# A nanobody interface on ribonuclease P protein component 4

A loop proline marks the site considered here on ribonuclease P protein component 4 from Thermofilaceae. The starting nanobody meets it with both its framework and its third complementarity-determining region (CDR3).

Target sequence: MYRKRHEIKDLARQRIERLLRFAEMVYPTEPELAHRYGKIAMAICKKAQIPYPDTLKAQVCRKCGSFLVPGETMRVRVKNRGKMKYIAVTCLRCGYVRRYPLKWKDVLPKPWHIFYGDRGD

Starting nanobody: QVQLVESGGGMVQPGGSLRLSCAASGFTFSNYGMSWVRRAPGKGPEWVSTISRSGDSTYYADSVKGRFTISRDNAKNTLYLQMNSLKPEDTALYYCARLFRGALNPFAADHWGQGTQVTVSS

A model of the two together, with the target as the first chain:
């Protein structure tokens, strides 16, 4: 039983990797198919009861599953809210916005300090 | 050890051209999408351009479309940015960035070089 569950989750991860590679390849010619592949990859995670892999989180909108392409389906802006600076990442297909406060470096990849206003911190 | 080394920056008059290079080592270059991101003094980072791992797909910020061309040579492990018709607002420190495998967005960057300075002034 344990071995069968592990095998099901490994198969799910492999399918997700193939779908995301297909989405990348087809996006220039068939963007709607790429977005559909993103949605399917998210559905596989739910069905197999696995957390979203980093590859999925990096490539698709976590709300609608659209394949994220800067300048076309996503936008990144540094914004001010009073004294606070934050990064707003917007999916242009569904409007979902993720906000990352510039003071919370611990929740972001190590190279993030370039995005956080490197003022000698 | 992943290394990205940018070069080719310098001072140029408005309307001039520069070609930036980024030498990559310590990883399989052809497996990763790459981006150029720039940072002007006192400003936050700004995405400039992205190229897919094969080089078949390129994407540009509106502010540079038609003036900048991203390219790569996977045999030489090198990323390029040809910058034409340069404007004073292009003045910035330019970084090449390796994107998390399969990603095209600059938010998925996991490694950056030290940057190369481009200064456009009259």
């Amino acid at each position: 039983m344990y071995r069968k569950r592990h095998e099901i989750k490994d198969l799910a991860r492999q399918r997700i990797e193939r779908l995301l590679r297909f989405a990348e390849m087809v996006y220039p010619t068939e963007p709607e198919l790429a977005h559909r592949y993103g949605k399917i990859a998210m559905a596989i995670c739910k069905k197999a009861q696995i957390p979203y892999p980093d590859t999925l989180k990096a490539q698709v909108c976590r709300k609608c599953g659209s394949f994220l392409v800067p300048g076309e389906t996503m936008r990144v802006r540094v914004k001010n809210r009073g004294k606070m600076k934050y990064i707003a990442v917007t999916c242009l297909r569904c409007g979902y916005v993720r906000r990352y406060p510039l003071k919370w470096k611990d929740v972001l990849p190590k190279p993030w300090h370039i995005f956080y206003g490197d003022r000698g911190d | 050890q992943v290394q990205l080394v940018e070069s080719g920056g310098g001072m140029v008059q408005p309307g001039g051209s520069l070609r930036l290079s980024c030498a990559a080592s310590g990883f399989t270059f052809s497996n990763y999408g790459m981006s150029w991101v720039r940072r002007a003094p006192g400003k936050g980072p700004e995405w400039v351009s992205t190229i897919s791992r094969s080089g078949d797909s390129t994407y540009y910020a509106d502010s540079v479309k038609g003036r900048f061309t991203i390219s790569r040579d996977n045999a030489k492990n090198t990323l390029y940015l040809q910058m034409n018709s340069l404007k004073p607002e292009d003045t910035a420190l330019y970084y090449c960035a390796r994107l998390f495998r399969g990603a095209l967005n600059p938010f998925a960057a996991d490694h950056w070089g030290q940057g190369t300075q481009v200064t456009v002034s009259s």

Numbering runs sequentially along each chain, not by an antibody scheme. The proline is target P70, touched by binder W47 and P106. Every structure and outcome below reflects a computed picture of the interface, not a laboratory measurement. Each design is made from, and compared with, the best so far, called the working design.

## CDR3 and the charged helix beside CDR2

The first design is L104->I + D110->P, in CDR3. Binder L104 rests on target F67, while binder D110 only grazes target P111. Set against the starting nanobody, its predicted affinity comes out far behind. No reliable bound arrangement emerges, so contacts cannot show which mutation is responsible.

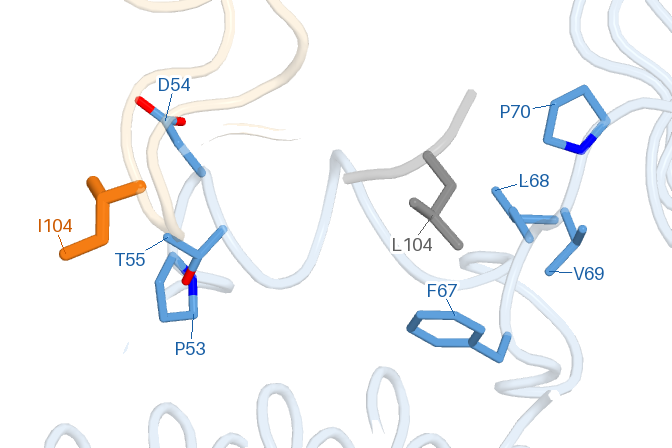
L104->I overlaid on the earlier pose, with the old side chain gray, the new one orange and target residues, including F67 and V69, blue. In every panel, a dashed line is a polar contact in that particular model; a bond that most other predictions lack is treated as absent in the text.

In CDR2, R53->S replaces an arginine that forms a salt bridge with target E24 but also lies against the like-charged target R21. Given this mutation, the nanobody is expected to bind better. Serine scarcely reaches E24, suggesting that relief from repulsion or crowding outweighs the lost salt bridge. Elsewhere, binder G42 gains a backbone hydrogen bond to target K85 and binder Y95 meets target L108, although binder R101 now approaches R21. This becomes the working design.

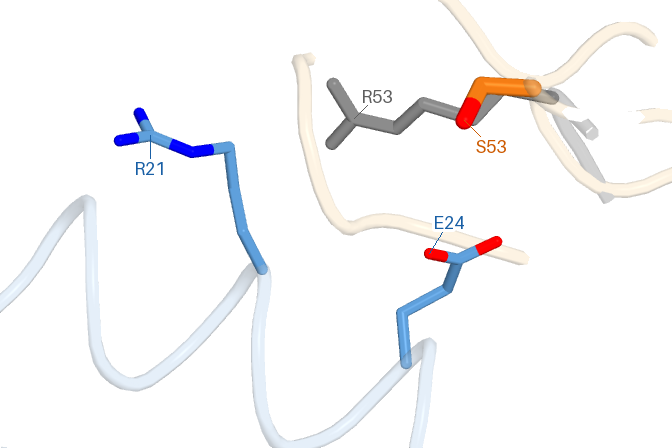
R53->S beside target R21 and E24.

## The two flanks of CDR3

F100->H + F107->L changes two aromatic residues. Binder F100 lies on target T55 and A58, while binder F107 touches target M74, V76, I87, V89 and F115 and makes a backbone hydrogen bond to Y116. The predicted direction of binding is upward. H100 keeps T55 and hydrogen-bonds to target E17, and L107 settles on target V89 and W112. Binder P45 also reaches that tryptophan, and binder G102 gains a backbone hydrogen bond to target Q59. The smaller leucine may make room for the tryptophan, but neither mutation can be credited alone. Both are carried forward.

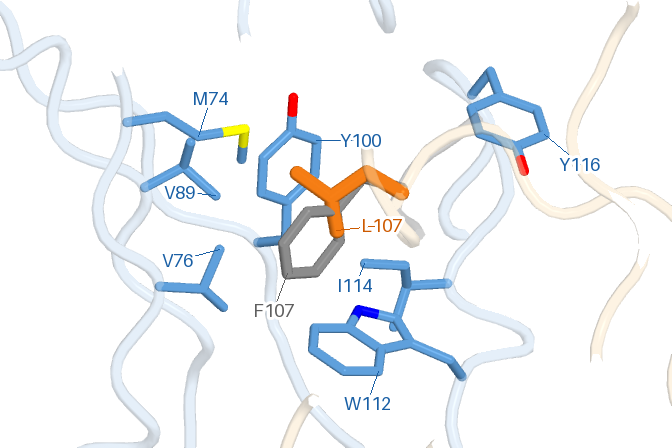
F107->L among target M74, V89, W112 and Y116.

In A103->L + L107->M, the outgoing alanine contacts target Q59 and the outgoing leucine target V89 and W112. Computed affinity turns out much lower. The nanobody cannot be placed with confidence, leaving it unclear whether bulk at 103 or a longer, more flexible chain at 107 is at fault.

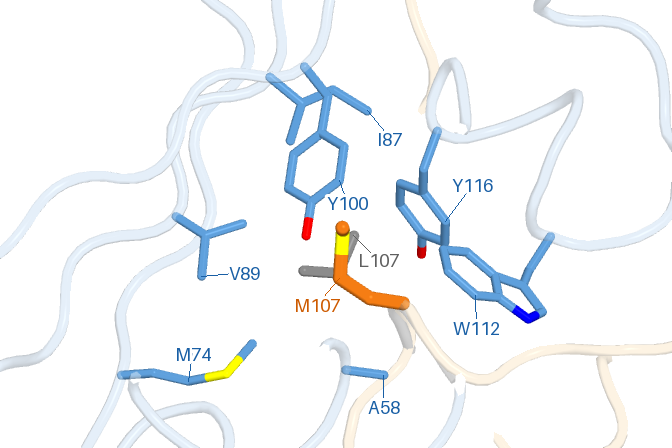
L107->M with target M74, I87, V89 and W112.

H100->W + A103->N replaces the histidine that engages target E17 and T55, along with the alanine on target Q59. What the pair produces is far weaker predicted binding. W100 lies on target D54, T55 and A58 without the E17 hydrogen bond, and N103 stays on Q59. The pose shifts, parting binder P45, L104 and N105 from target W112, V69 and P70, respectively. Either larger side chain might be displacing the loop.

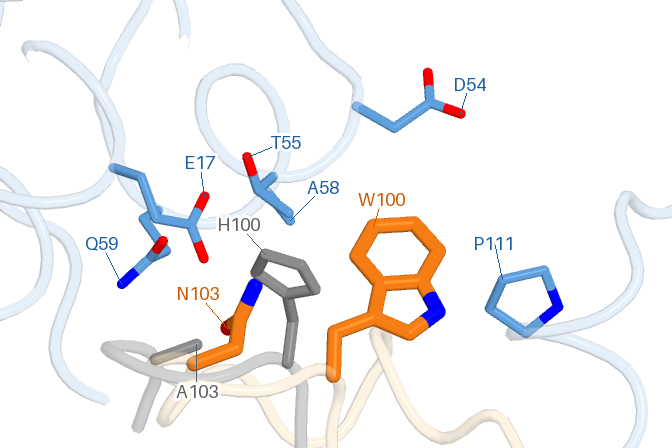
H100->W + A103->N near target E17, D54, T55, A58 and Q59.

H100->F + L107->Y restores phenylalanine where histidine bonds to target E17 and puts tyrosine where leucine meets target V89 and W112. In modelled affinity, this design falls well behind the working design. F100 returns to target T55 and A58, while Y107 touches target I87, V89 and P109. Neither Y107 nor binder P45 rests on target W112, and this loss, with that of the E17 bond, plausibly contributes.

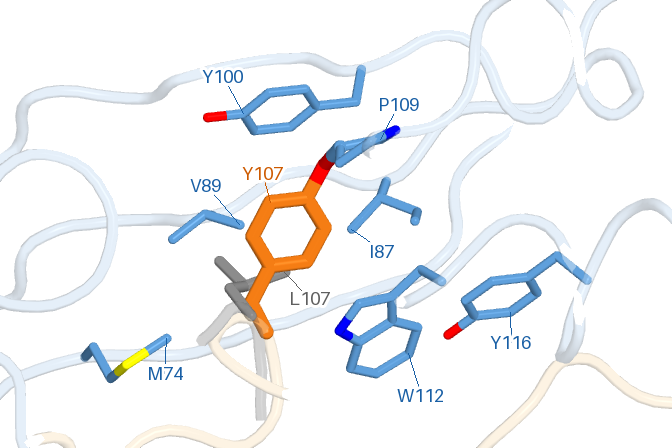
L107->Y among target I87, V89, P109 and W112.

## The central loop and neighboring strands

Y59->V + L107->W shrinks a CDR2 tyrosine spanning target Y27, V69 and E72 and enlarges the leucine on target V89 and W112. With these mutations, the nanobody is expected to bind much worse. The prediction settles on no dependable complex, so lost packing at 59 and crowding at 107 remain conjectures.

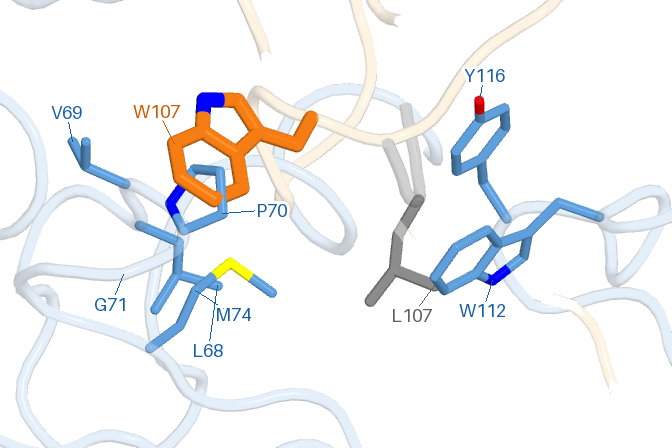
L107->W overlaid on the earlier pose, near target P70, M74 and W112.

A103->S + L107->Y introduces hydroxyl groups at the positions facing target Q59 and target V89 and W112, respectively. Predicted binding moves sharply downward. S103 retains Q59, but Y107 lies on target V76 instead, and binder P45 and P106 both lose target W112. The tyrosine may fit poorly, although the serine cannot be cleared.

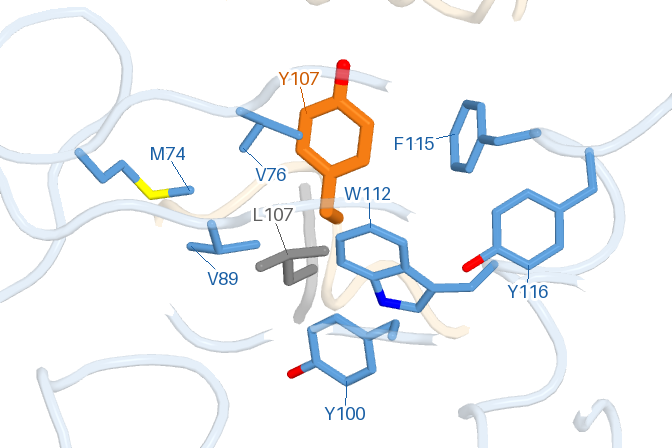
L107->Y beside target V76, V89 and W112.

R101->P + L107->Y removes the binder arginine lying against target R21, together with the leucine on target V89 and W112. Computed affinity proves far lower. P101 still touches R21, Y107 moves to target I87, and binder P106 leaves target W112. Every design with tyrosine at 107 so far loses packing on that tryptophan, which suggests a shared cause.

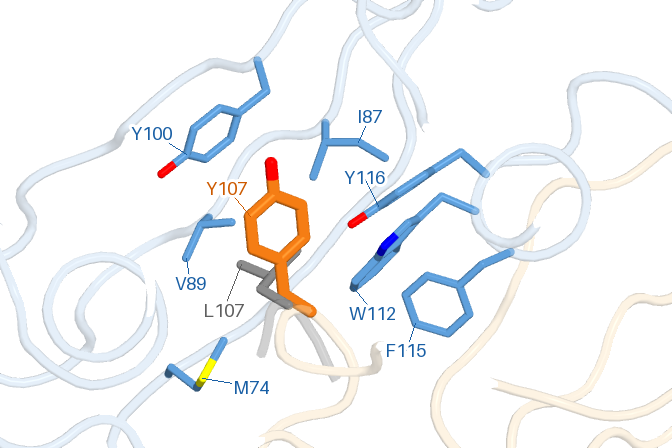
L107->Y with target I87, V89 and W112.

N105->D alters a CDR3 asparagine that hydrogen-bonds to the backbone of target A58 and L68 and nestles against P70 and M74. The mutation yields much weaker predicted binding, with no trustworthy pose to inspect. Aspartate has nearly the same shape, but it is charged and lacks the amide's hydrogen-bond donor, so it probably cannot satisfy the target backbone here.

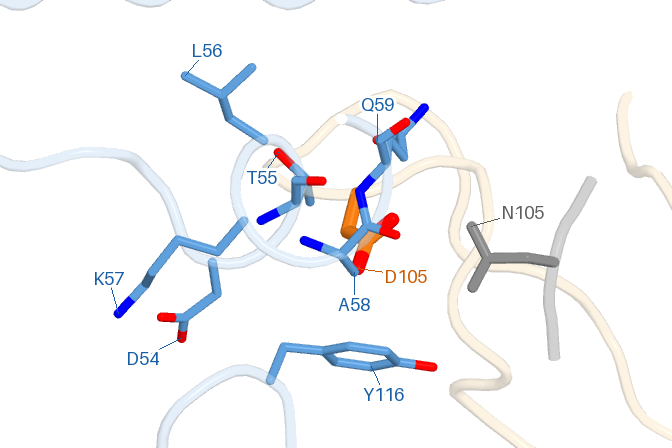
N105->D overlaid on the earlier pose, near target T55, A58 and Q59.

## Along the helical face

R101->W exchanges the arginine next to the positively charged target R21 for a large, neutral ring system. Against the working design, its predicted affinity comes out behind. Tryptophan still leans on R21 and the like-charge pairing is gone, so the contacts do not explain the decline.

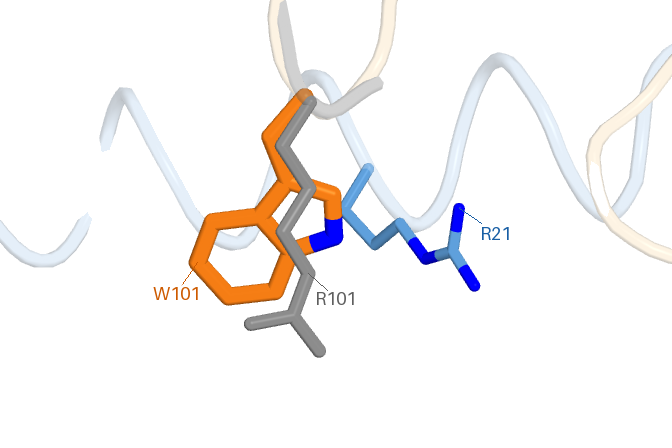
R101->W beside target R21.

L104->V shortens the leucine that sits on target E24, F67 and V69. Given valine, the nanobody is predicted to bind far worse. V104 keeps the same partners, yet binder P45 and P106 lose target W112, and the backbone bond to target Q59 passes from binder G102 to A103. Valine, like the isoleucine tried earlier, branches close to the backbone and may reach this patch only by reseating the loop.

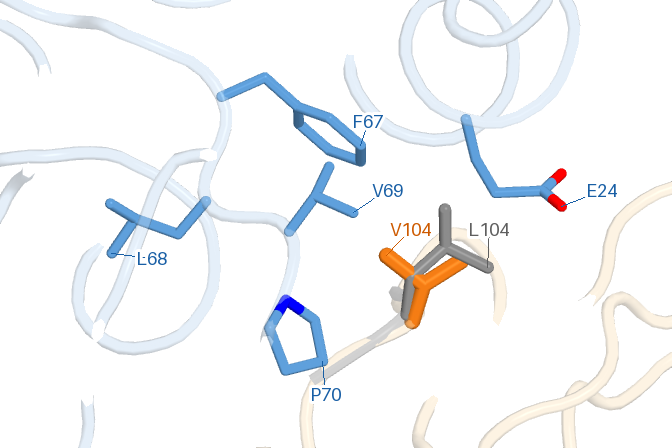
L104->V against target E24, F67 and V69.

R101->P now appears alone, again replacing the arginine against target R21. Predicted binding moves in neither direction to any clear degree, and the working design is retained. Proline only brushes target R21 and Q59, and binder L104 loses target F67. The arginine thus seems dispensable, which points to L107->Y as the main liability in their earlier pairing.

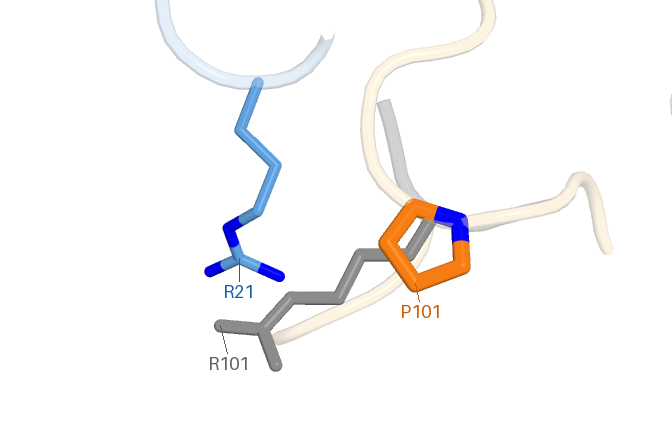
R101->P beside target R21.

R101->E + A109->F reverses the charge facing target R21 and enlarges a CDR3 alanine with no consistent target contact. Modelled affinity turns out much lower. E101 forms a salt bridge with R21 and F109 skims target F115, but binder L104 loses target F67 and V69. The new charge pair apparently fails to offset the disturbed packing, for which either mutation could be responsible.

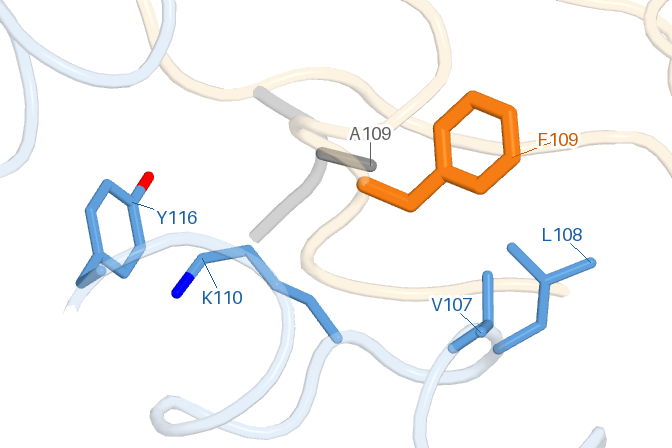
A109->F near target V107, L108, K110 and Y116.

In CDR2, S57->G + Y59->L changes a serine that hardly reaches target P28 and the tyrosine on target Y27, V69 and E72. The result is weaker predicted binding. G57 remains marginal, while L59 keeps V69 and E72 but gives up Y27. Although binder S53 gains a hydrogen bond to target E24, the lost aromatic contact or glycine's flexibility may cost more.

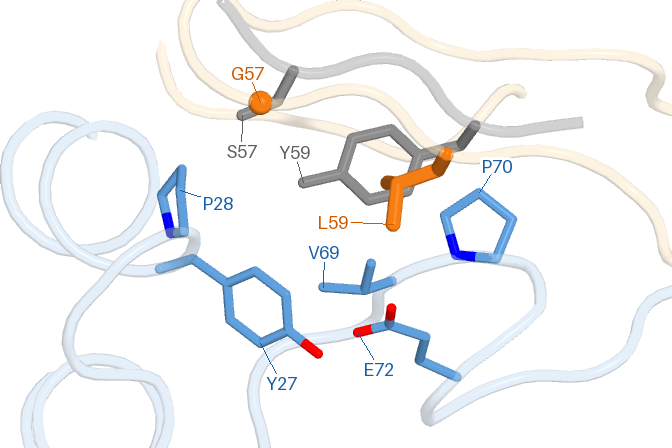
S57->G + Y59->L near target Y27, P28, V69 and E72.

## The assembled interface

The best design overall carries R53->S + F100->H + F107->L. Its interface is confidently modelled, and it is predicted to bind far better than the starting nanobody.

Final sequence: QVQLVESGGGMVQPGGSLRLSCAASGFTFSNYGMSWVRRAPGKGPEWVSTISSSGDSTYYADSVKGRFTISRDNAKNTLYLQMNSLKPEDTALYYCARLHRGALNPLAADHWGQGTQVTVSS

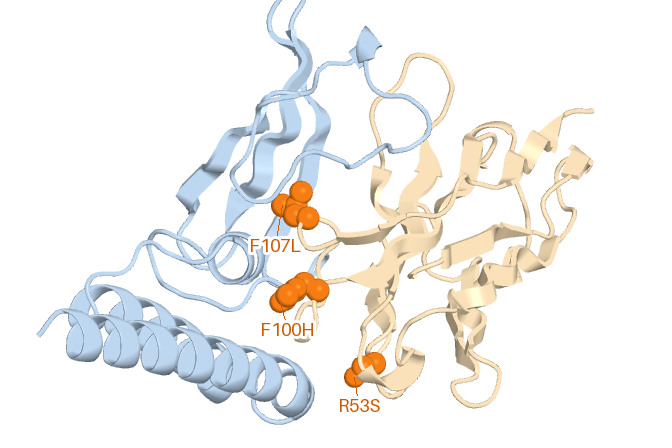
The final complex, with the target pale blue, the binder pale orange and side chains that differ from the start as orange spheres.

The predictions favor a closely fitted CDR3, most clearly leucine at 104 against target E24, F67 and V69, and asparagine at 105 bonded to the backbone of target A58 and L68. They also favor, as a pair, histidine at 100 for target E17 and leucine at 107 for target V89 and W112. That target tryptophan is further enclosed by binder V37, P45, P106 and the binder's own W112, while binder W47 covers target P70 and G71. In CDR2, a small, neutral serine is preferred to arginine at 53, and tyrosine at 59 is best retained, though it is only ever replaced alongside another mutation.

The predictions argue against aspartate at 105, beta-branched residues at 104, tryptophan at 101 and, on the evidence of paired mutations, aromatic rings at 107. Position 101 tolerates proline, but a new local contact, even a salt bridge, is not expected to help if the rest of CDR3 loses its seating.